The target is the HPt domain-containing protein from Marinoscillum.

Target sequence: MANTGENFRTDIDRDYFKGILNAFVREMPEKLRFLALASRHGDFAEVGFIAHHIAARCEVIAANEISATARQLEVEANSHSSNVSHSVRSLVNDMQKFMQQMGYDMADQSHS

The starting binder is an antibody Fv, with a heavy and a light variable domain: VH: EVQLQQSGTVLARPGASVKMSCEASGYDFTKYNIHWVKQRPGQGLEWIGAINPKSGETSYIQKFKGKAKLTAVTSTTSVYMELSSLTNEDSAVYYCTLMRFPRAYNYWGQGTLVTVSA VL: EIVLTQSPVTLSVTPGDSVSLSCRASRDIENVLHWFQQTSHESPRLLIKYASQLVSGIPSRFSGSGSGTDFTLSINSVETEDFGMYFCQQLYEHLITFGGGTKLEIK

Co-folded model of the target and the binder:
């Protein structure tokens, strides 16, 4: 794309944000897999730890609804709630849907 | 530093029950599960089960359901395993271990030798 | 329950040899397999986590590979301290299982 002076900062900001989103989509599947493993083993400390980091990563990209879900899971895990297993499955499902839509949105941006 | 100190050698007769201990130190006892593993002399490792020391919830592999019973006492930061209806097949070293998932690091007790003989 | 089959049962080698130990799972366990070493009368020591990740403090002559059902632990140039038992462990399901072990012994 030919660079105009007016759009130079916008193009850099757009590329920077694309880099953050790409890292999020690349890294999140392993976090979700480990979250599910920790939950299956009843390791509530690890569920809480992973949920904490998922929430923080969601906040970086302003995915506030999923971040709130992850923060709630962190609370449930720290209290060893019987709801943890269900909440883990729910978070994993919601995040997978979010990442599919975000991956589509990123591919769609390549046409615009 | 994390330590798991296990109780001493047990000599028992067939049909008896034994109870062994694993005292944890160097970390927040209620935060992580304690796992138990059996090893007969010169043989492989068998996972027995695990206990959540905060809730008291347990899990066991099928072979050890009804054979092993895990309990935890927060005030002494200790986990106990009771083996019932002992046979010579129960003669083994029994380890307690702290396993974390998914960023595993493992701490093992020194083992408790159980010998079952008539 | 997931069965782990280790082979060979015994492997006799001379120090300096390079060896490979096999672990096969009865079903797909992704990469959720750990390798342990147990040398004479000590508690087991974690060597490799998640099939291929070397644990901090473990010598680089150890490596792991595989995913799904077939896994390999490799030791490049065996040293005298390496003789002992080697076990694979799966954590894919909450019911943890170990392989039967491979004994690495001096020829």
């Amino acid at each position: 794309m030919a660079n105009t002076g007016e759009n130079f900062r916008t193009d850099i900001d757009r590329d920077y944000f694309k880099g953050i989103l790409n890292a999020f989509v690349r890294e999140m599947p392993e976090k979700l897999r480990f979250l599910a493993l920790a939950s299956r083993h009843g390791d509530f400390a690890e569920v809480g730890f992973i949920a904490h980091h998922i929430a923080a990563r969601c906040e970086v990209i302003a995915a506030n609804e999923i971040s709130a879900t992850a923060r709630q899971l962190e609370v449930e895990a720290n209290s060893h709630s019987s709801n943890v297993s269900h909440s883990v499955r729910s978070l994993v499902n919601d995040m997978q849907k979010f990442m599919q839509q975000m991956g589509y949105d990123m591919a769609d941006q390549s046409h615009s | 530093e994390v330590q798991l100190q296990q109780s001493g050698t047990v000599l028992a007769r067939p049909g008896a029950s034994v109870k062994m201990s694993c005292e944890a130190s160097g970390y927040d006892f209620t935060k992580y599960n304690i796992h138990w593993v059996k090893q007969r002399p010169g043989q492989g490792l068998e996972w027995i089960g695990a206990i959540n020391p905060k809730s008291g919830e347990t899990s066991y592999i099928q072979k050890f359901k009804g054979k092993a019973k895990l309990t935890a006492v927060t005030s002494t930061t200790s986990v106990y395993m009771e083996l019932s209806s002992l046979t010579n097949e129960d003669s083994a070293v029994y380890y307690c271990t702290l396993m974390r998932f998914p960023r595993a690091y493992n701490y093992w007790g020194q083992g408790t030798l159980v010998t079952v003989s008539a | 329950e997931i069965v782990l089959t280790q082979s060979p049962v015994t492997l006799s080698v001379t120090p300096g040899d390079s060896v490979s130990l096999s672990c096969r799972a009865s079903r797909d366990i992704e990469n959720v397999l750990h390798w342990f070493q147990q040398t004479s009368h000590e508690s087991p020591r974690l060597l490799i986590k998640y099939a291929s990740q070397l644990v901090s403090g473990i010598p680089s002559r150890f490596s792991g590979s595989g995913s799904g059902t077939d896994f390999t632990l490799s030791i490049n140039s065996v040293e005298t301290e390496d003789f002992g038992m080697y076990f694979c462990q799966q954590l894919y399901e909450h019911l943890i299982t170990f392989g039967g072990g491979t004994k690495l012994e001096i020829k």

Everything below about structure and binding is a computational prediction; none of it has been measured in an assay. Residues are numbered sequentially along each chain as shown.

## Trial 1: heavy Y32→W and light I96→Y

This trial makes two edits to the starting design. Heavy Y32 sits in CDR-H1 and becomes tryptophan, a larger aromatic. Light I96 sits in CDR-L3 and becomes tyrosine, which swaps a compact greasy side chain for a ring with a hydroxyl. The model gives no trustworthy pose for the starting design, so what the old residues touch is unknown.

Where heavy Y32→W and light I96→Y are made, this binder's predicted affinity slips. The new pose is no more reliable than the old one, so the contacts offer no reason, and the two edits can't be told apart. The starting design stays the best design so far.

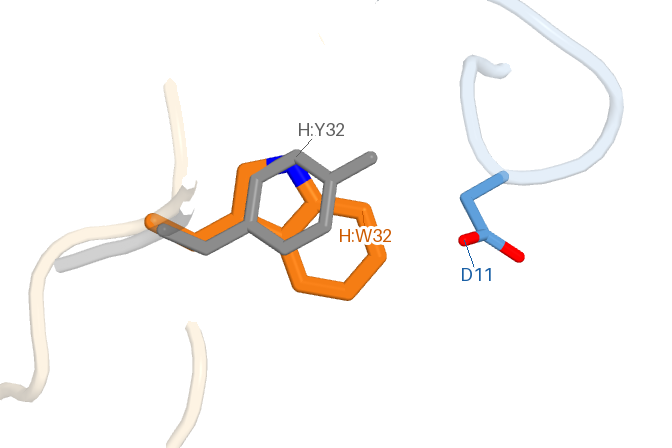
Close-up of heavy Y32→W with target D11, the old binder laid onto the new pose; the old side chain is gray, the new one orange and the target's residue blue. These views use one predicted model apiece and draw its polar contacts as dashes; the text follows the consensus of the predictions, so the two can differ.

## Trial 2: light L91→F

Light L91 is in CDR-L3, and the edit replaces its branched aliphatic side chain with a flat aromatic ring. The parent is still the starting design, so the old leucine's contacts can't be read with any confidence.

With light L91→F, the binder likely ranks above the best design so far, and the edit is carried forward. A usable pose now appears. In it, light F91 packs against the target's L37, and its backbone hydrogen-bonds to the target's H41. A plausible reason is that the larger hydrophobic ring covers L37 well, though without a reliable earlier pose there is no direct comparison.

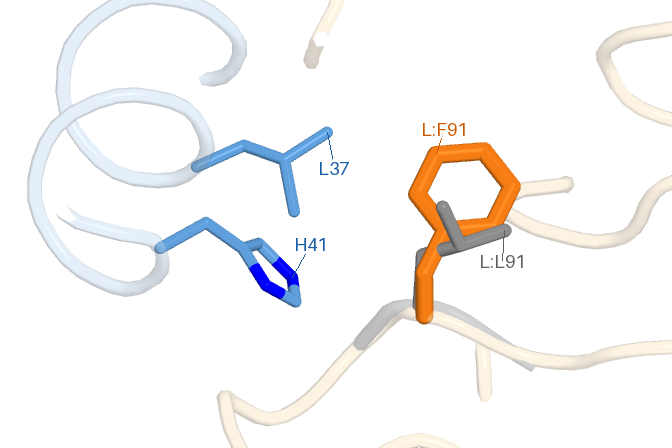
Close-up of light L91→F with target L37 and H41.

## Trial 3: light Y92→I

Next door in CDR-L3, light Y92 uses its backbone to hydrogen-bond to the target's R40. The edit replaces the tyrosine side chain with isoleucine, which is smaller and has no hydroxyl.

Provided light Y92→I is present, the binder's hold on the target is predicted to stay about the same. Light I92 makes the same backbone hydrogen bond to R40. That probably explains the result: the contact belongs to the backbone, so the side chain can change without breaking it. The edit is not adopted, and the best design so far still has Y92.

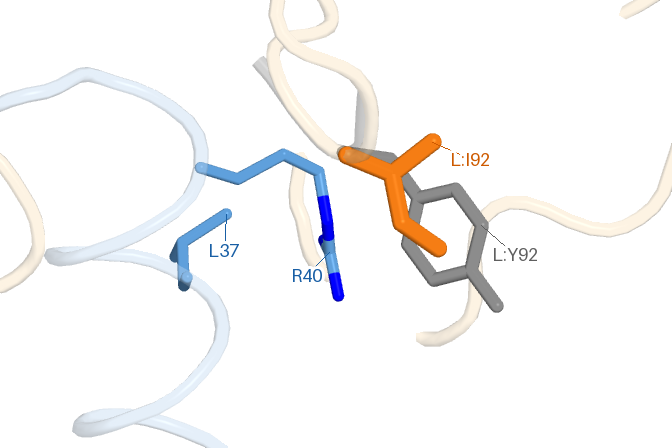
Close-up of light Y92→I with target L37 and R40.

## Trial 4: light N31→D and light Y92→I

Two edits go in together. Light N31, in CDR-L1, hydrogen-bonds to the target's R33, and it becomes aspartate, similar in size but negatively charged. Light Y92 becomes isoleucine again, starting from its backbone hydrogen bond to the target's R40.

Variant light N31→D with Y92→I behaves in the predictions as an improved binder, and both edits are carried forward. Light D31 now forms a salt bridge with R33, while light I92 keeps the backbone bond to R40. Because Y92→I alone changes little in trial 3, the gain most likely comes from D31, whose negative charge suits the positive arginine better than a neutral amide does.

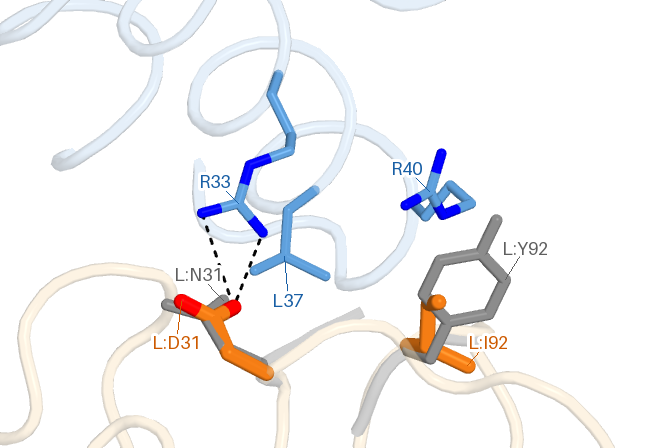
Close-up of light Y92→I and light N31→D with target R33, L37 and R40.

## Trial 5: light D31→Q

This edit returns to CDR-L1, where light D31 holds its salt bridge with the target's R33. Glutamine is polar and can hydrogen-bond, but it is neutral and one carbon longer.

Where light D31→Q is made, this binder's predicted affinity slips by a large margin. The pose can no longer be relied on, so no contact can be assigned to light Q31. Loss of the negative charge opposite R33 is the likely cause. It may not be the whole story, since the neutral N31 did hold a readable pose earlier. The best design so far keeps D31.

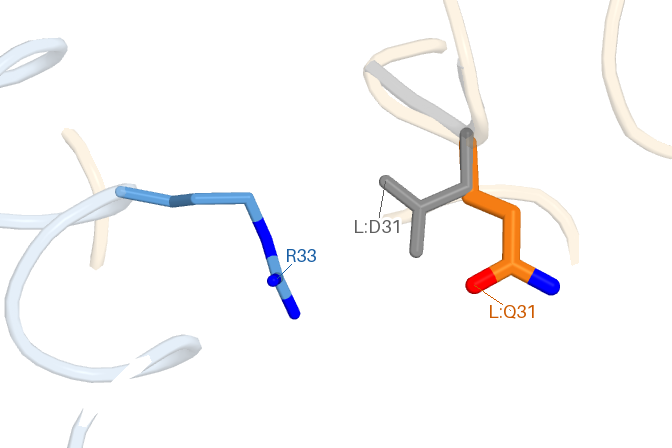
Close-up of light D31→Q with target R33.

## Trial 6: light I96→L

Light I96, in CDR-L3, packs against the target's H41. Leucine has the same atoms arranged differently, with its branch one carbon further from the backbone.

With light I96→L, the binder likely ranks below the best design so far. Light L96 still packs on H41, so the listed contacts don't explain the drop. A difference in side-chain shape is possible, but nothing here shows it. I96 stays.

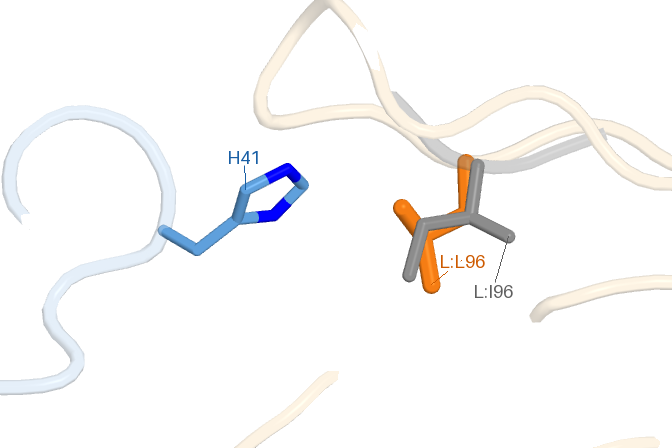
Close-up of light I96→L with target H41.

## Trial 7: light Y50→R and light I96→F

Light Y50, in CDR-L2, packs on the target's F34 and becomes arginine, long and positively charged. Light I96, in CDR-L3, packs on the target's H41 and becomes phenylalanine, a bulkier aromatic.

Provided light Y50→R and light I96→F are present, the binder's hold on the target is predicted to loosen greatly. No dependable pose remains for either new residue. A charged side chain is a poor stand-in for an aromatic one against F34, which may contribute, but the trial doesn't show how much of the loss belongs to each edit. Neither is kept.

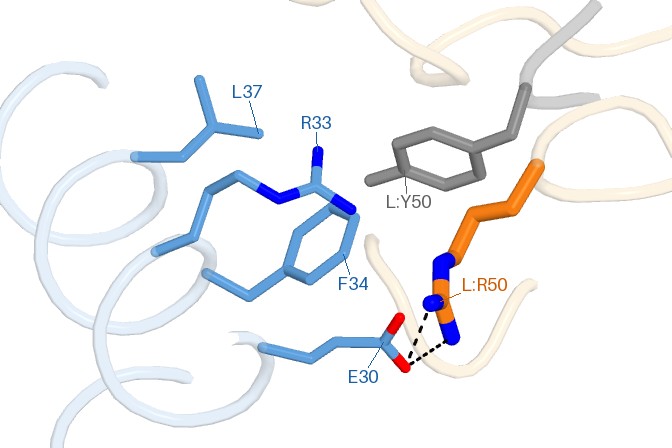
Close-up of light Y50→R with target E30, R33, F34 and L37.

## Trial 8: heavy F101→G

Heavy F101 is in CDR-H3. Its ring packs on the target's H41, and its backbone hydrogen-bonds to the target's D43. Glycine removes the side chain altogether.

Variant heavy F101→G behaves in the predictions as a badly compromised binder. The predicted placement becomes too uncertain to give contacts for heavy G101. The likely reason is the missing aromatic ring, which leaves nothing to pack on H41. The best design so far keeps F101.

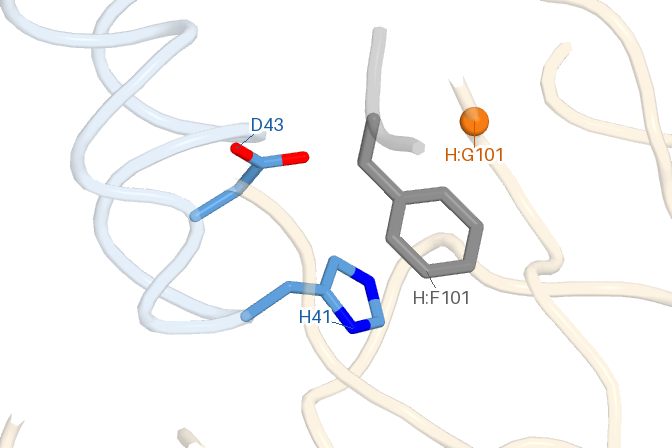
Close-up of heavy F101→G with target H41 and D43, the variant laid onto the earlier design's pose.

## Trial 9: heavy F101→D

The same CDR-H3 position is edited again, from the same starting contacts: the ring of heavy F101 on the target's H41 and its backbone bonded to D43. Aspartate is small and negatively charged.

Where heavy F101→D is made, this binder's predicted affinity slips, again by a large margin, and the interface can't be modelled with confidence. As with glycine, the aromatic ring is gone. The added negative charge, in a region where the target presents the acidic D43, probably doesn't help either. F101 stays.

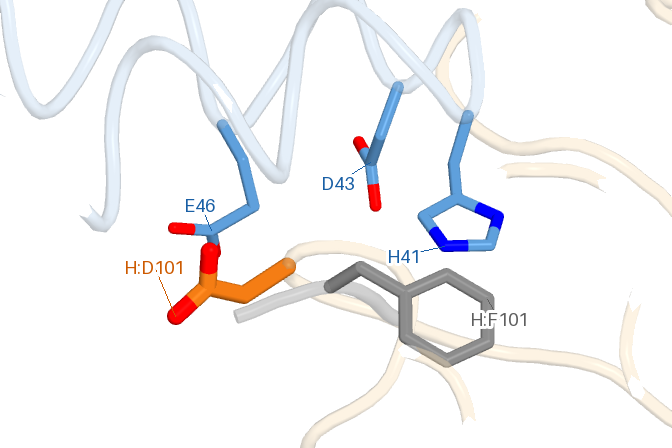
Close-up of heavy F101→D with target H41, D43 and E46, the variant laid onto the earlier design's pose.

## Trial 10: light I96→Y

This is the light-chain edit of trial 1, now made alone and in a design with a readable pose. Light I96 packs on the target's H41, and tyrosine brings a larger ring and a hydroxyl.

With light I96→Y, the binder likely ranks far below the best design so far. Light Y96 has no contact that can be trusted. Tyrosine is probably too bulky or too polar for this spot, and its poor showing here agrees with trial 1. I96 stays.

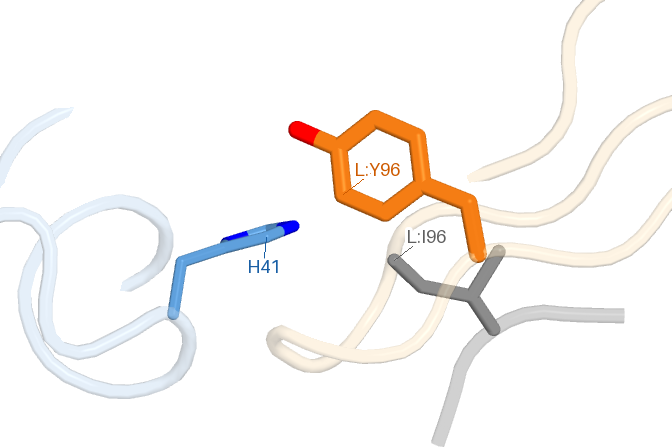
Close-up of light I96→Y with target H41.

## Trial 11: light D31→G and light F91→L

Light D31, in CDR-L1, forms the salt bridge with the target's R33, and glycine takes away its side chain. Light F91, in CDR-L3, packs on the target's L37 and hydrogen-bonds through its backbone to H41, and the edit restores the original leucine.

Provided light D31→G and light F91→L are present, the binder's hold on the target is predicted to loosen greatly, with no firm pose left. The pair removes both a charge and an aromatic ring, and either loss could matter. The trial can't divide the blame. The best design so far is unchanged.

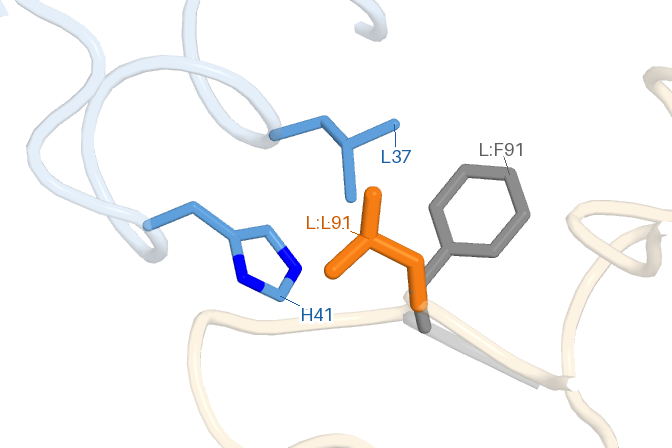
Close-up of light F91→L with target L37 and H41, the variant laid onto the earlier design's pose.

## Trial 12: light I96→T

Light I96 is edited once more, from its packing on the target's H41. Threonine is also branched next to the backbone, but it is smaller and carries a hydroxyl.

Variant light I96→T behaves in the predictions as a compromised binder. Light T96 makes no lasting contact with the target. Light F91 moves its packing from L37 to H41, while heavy N33 loses its hydrogen bond to the backbone of G42 and heavy F101 its packing on H41. The likely root is that threonine offers too little greasy surface. I96 stays.

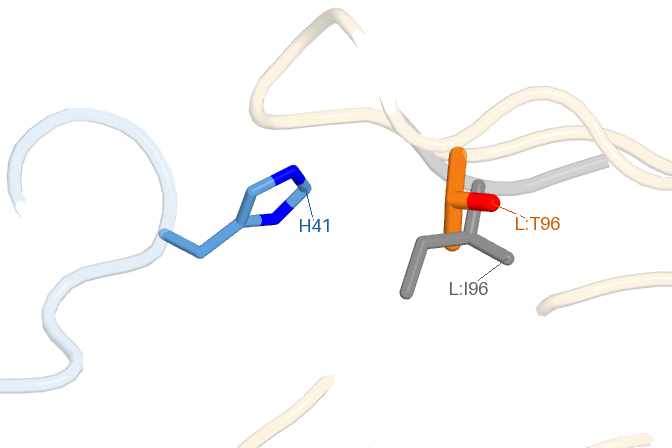
Close-up of light I96→T with target H41.

## Trial 13: light Y50→F and light H94→R

Light Y50, in CDR-L2, packs on the target's F34, and phenylalanine keeps the ring but drops the hydroxyl. Light H94, in CDR-L3, only grazes the target's R40 and H41, and it becomes the longer, positively charged arginine.

Where light Y50→F and light H94→R are made, this binder's predicted affinity climbs, and both are carried forward. Light F50 now packs on L37 as well as F34, while light R94 makes the same marginal contacts as the histidine. The wider greasy contact of F50 is a reasonable explanation, but the edits came together and the credit stays unassigned.

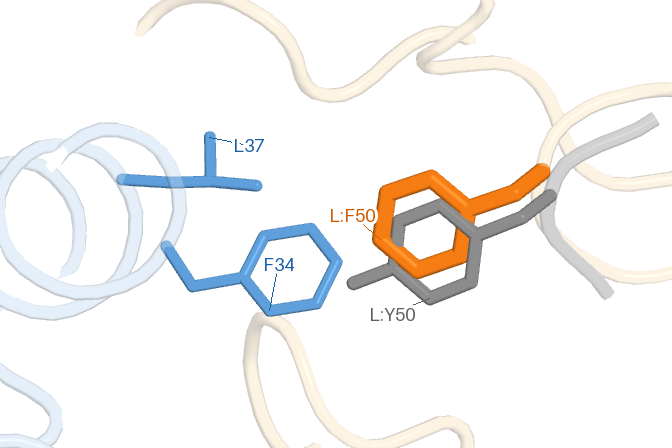
Close-up of light Y50→F with target F34 and L37.

## Trial 14: light F91→W

Light F91, in CDR-L3, packs on the target's L37 and bonds through its backbone to H41. Tryptophan is a larger aromatic.

With light F91→W, the binder likely ranks above the best design so far, and the edit is carried forward. Light W91 keeps the backbone bond to H41 but packs on H41 instead of L37. Around it, light E93 trades a backbone bond to H41 for a salt bridge with R40, and heavy R100 packs on E46. Heavy F101 loses both its contacts, with H41 and D43. The bigger ring and the new pairing of opposite charges may together outweigh that loss.

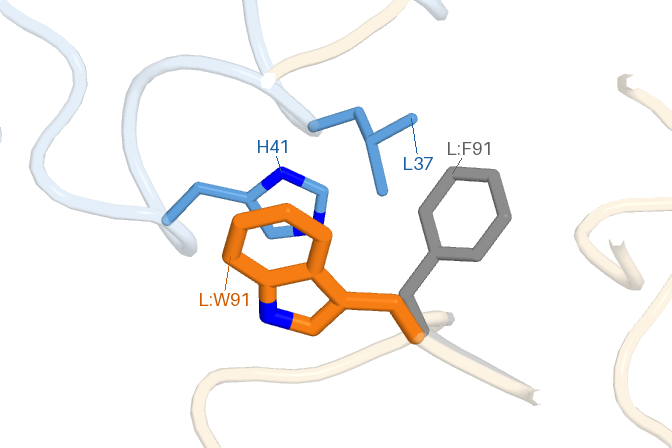
Close-up of light F91→W with target L37 and H41.

## Trial 15: light R94→G

Light R94, in CDR-L3, has only a marginal contact with the target's R40. Glycine removes its side chain and its charge.

Provided light R94→G is present, the binder's hold on the target is predicted to tighten, and the edit is carried forward. Light G94 touches R40 as lightly as before, and heavy R100 no longer packs on E46, so the contacts don't account for the gain. Removing a positive charge close to R40 may help, though arginine arrived here as part of an improved pair.

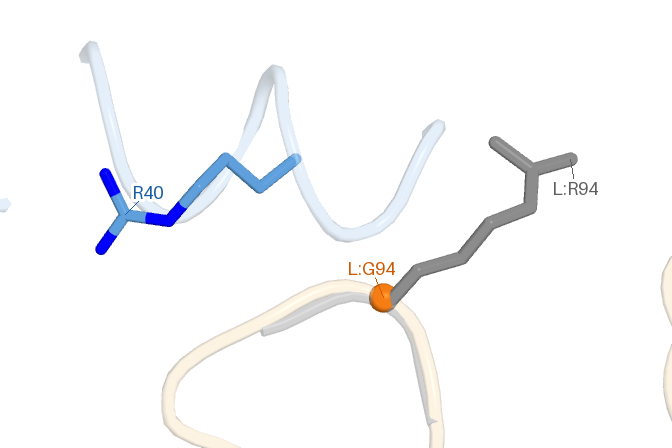
Close-up of light R94→G with target R40.

## The final design

The design from trial 15 is the best overall, and it is predicted to bind far better than the starting design. Its light chain carries N31→D, Y50→F, L91→W, Y92→I and H94→G; its heavy chain is unchanged. The final sequence is: VH: EVQLQQSGTVLARPGASVKMSCEASGYDFTKYNIHWVKQRPGQGLEWIGAINPKSGETSYIQKFKGKAKLTAVTSTTSVYMELSSLTNEDSAVYYCTLMRFPRAYNYWGQGTLVTVSA VL: EIVLTQSPVTLSVTPGDSVSLSCRASRDIEDVLHWFQQTSHESPRLLIKFASQLVSGIPSRFSGSGSGTDFTLSINSVETEDFGMYFCQQWIEGLITFGGGTKLEIK

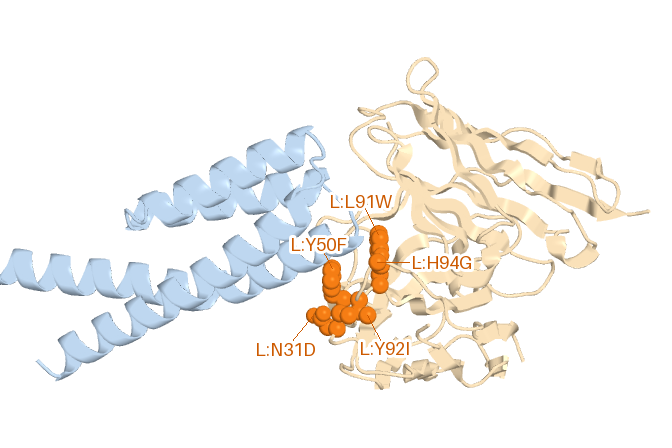
The whole final complex, target pale blue and binder pale orange, with the side chains that differ from the start as orange spheres.

## What this target wants from a binder

The predictions favor a light chain that meets the target's basic residues with acids. Light D31 and E30 both pair with R33, and light E93 pairs with R40. At position 31, aspartate does better than asparagine and far better than glutamine.

They also favor greasy or aromatic side chains over F34, L37 and H41. Position 91 improves from leucine to phenylalanine to tryptophan. Position 50 suits an aromatic: phenylalanine rests on F34 and L37, although its benefit was never separated from the change at 94. Position 96 should stay isoleucine, since leucine, threonine and tyrosine each do worse alone. Position 92 works through its backbone, so its side chain is freer, and position 94 needs no large side chain.

On the heavy chain, R100 and R103 answer the acidic D43 and E46, P102 packs on F34 and E46, and N33 bonds to the backbone of G42. These come from the final model and weren't tested by edits. F101 should not become glycine or aspartate, though both were tried before W91 shifted its contacts.

What to avoid is losing the negative charge facing R33, or putting polar or undersized residues where the light chain packs.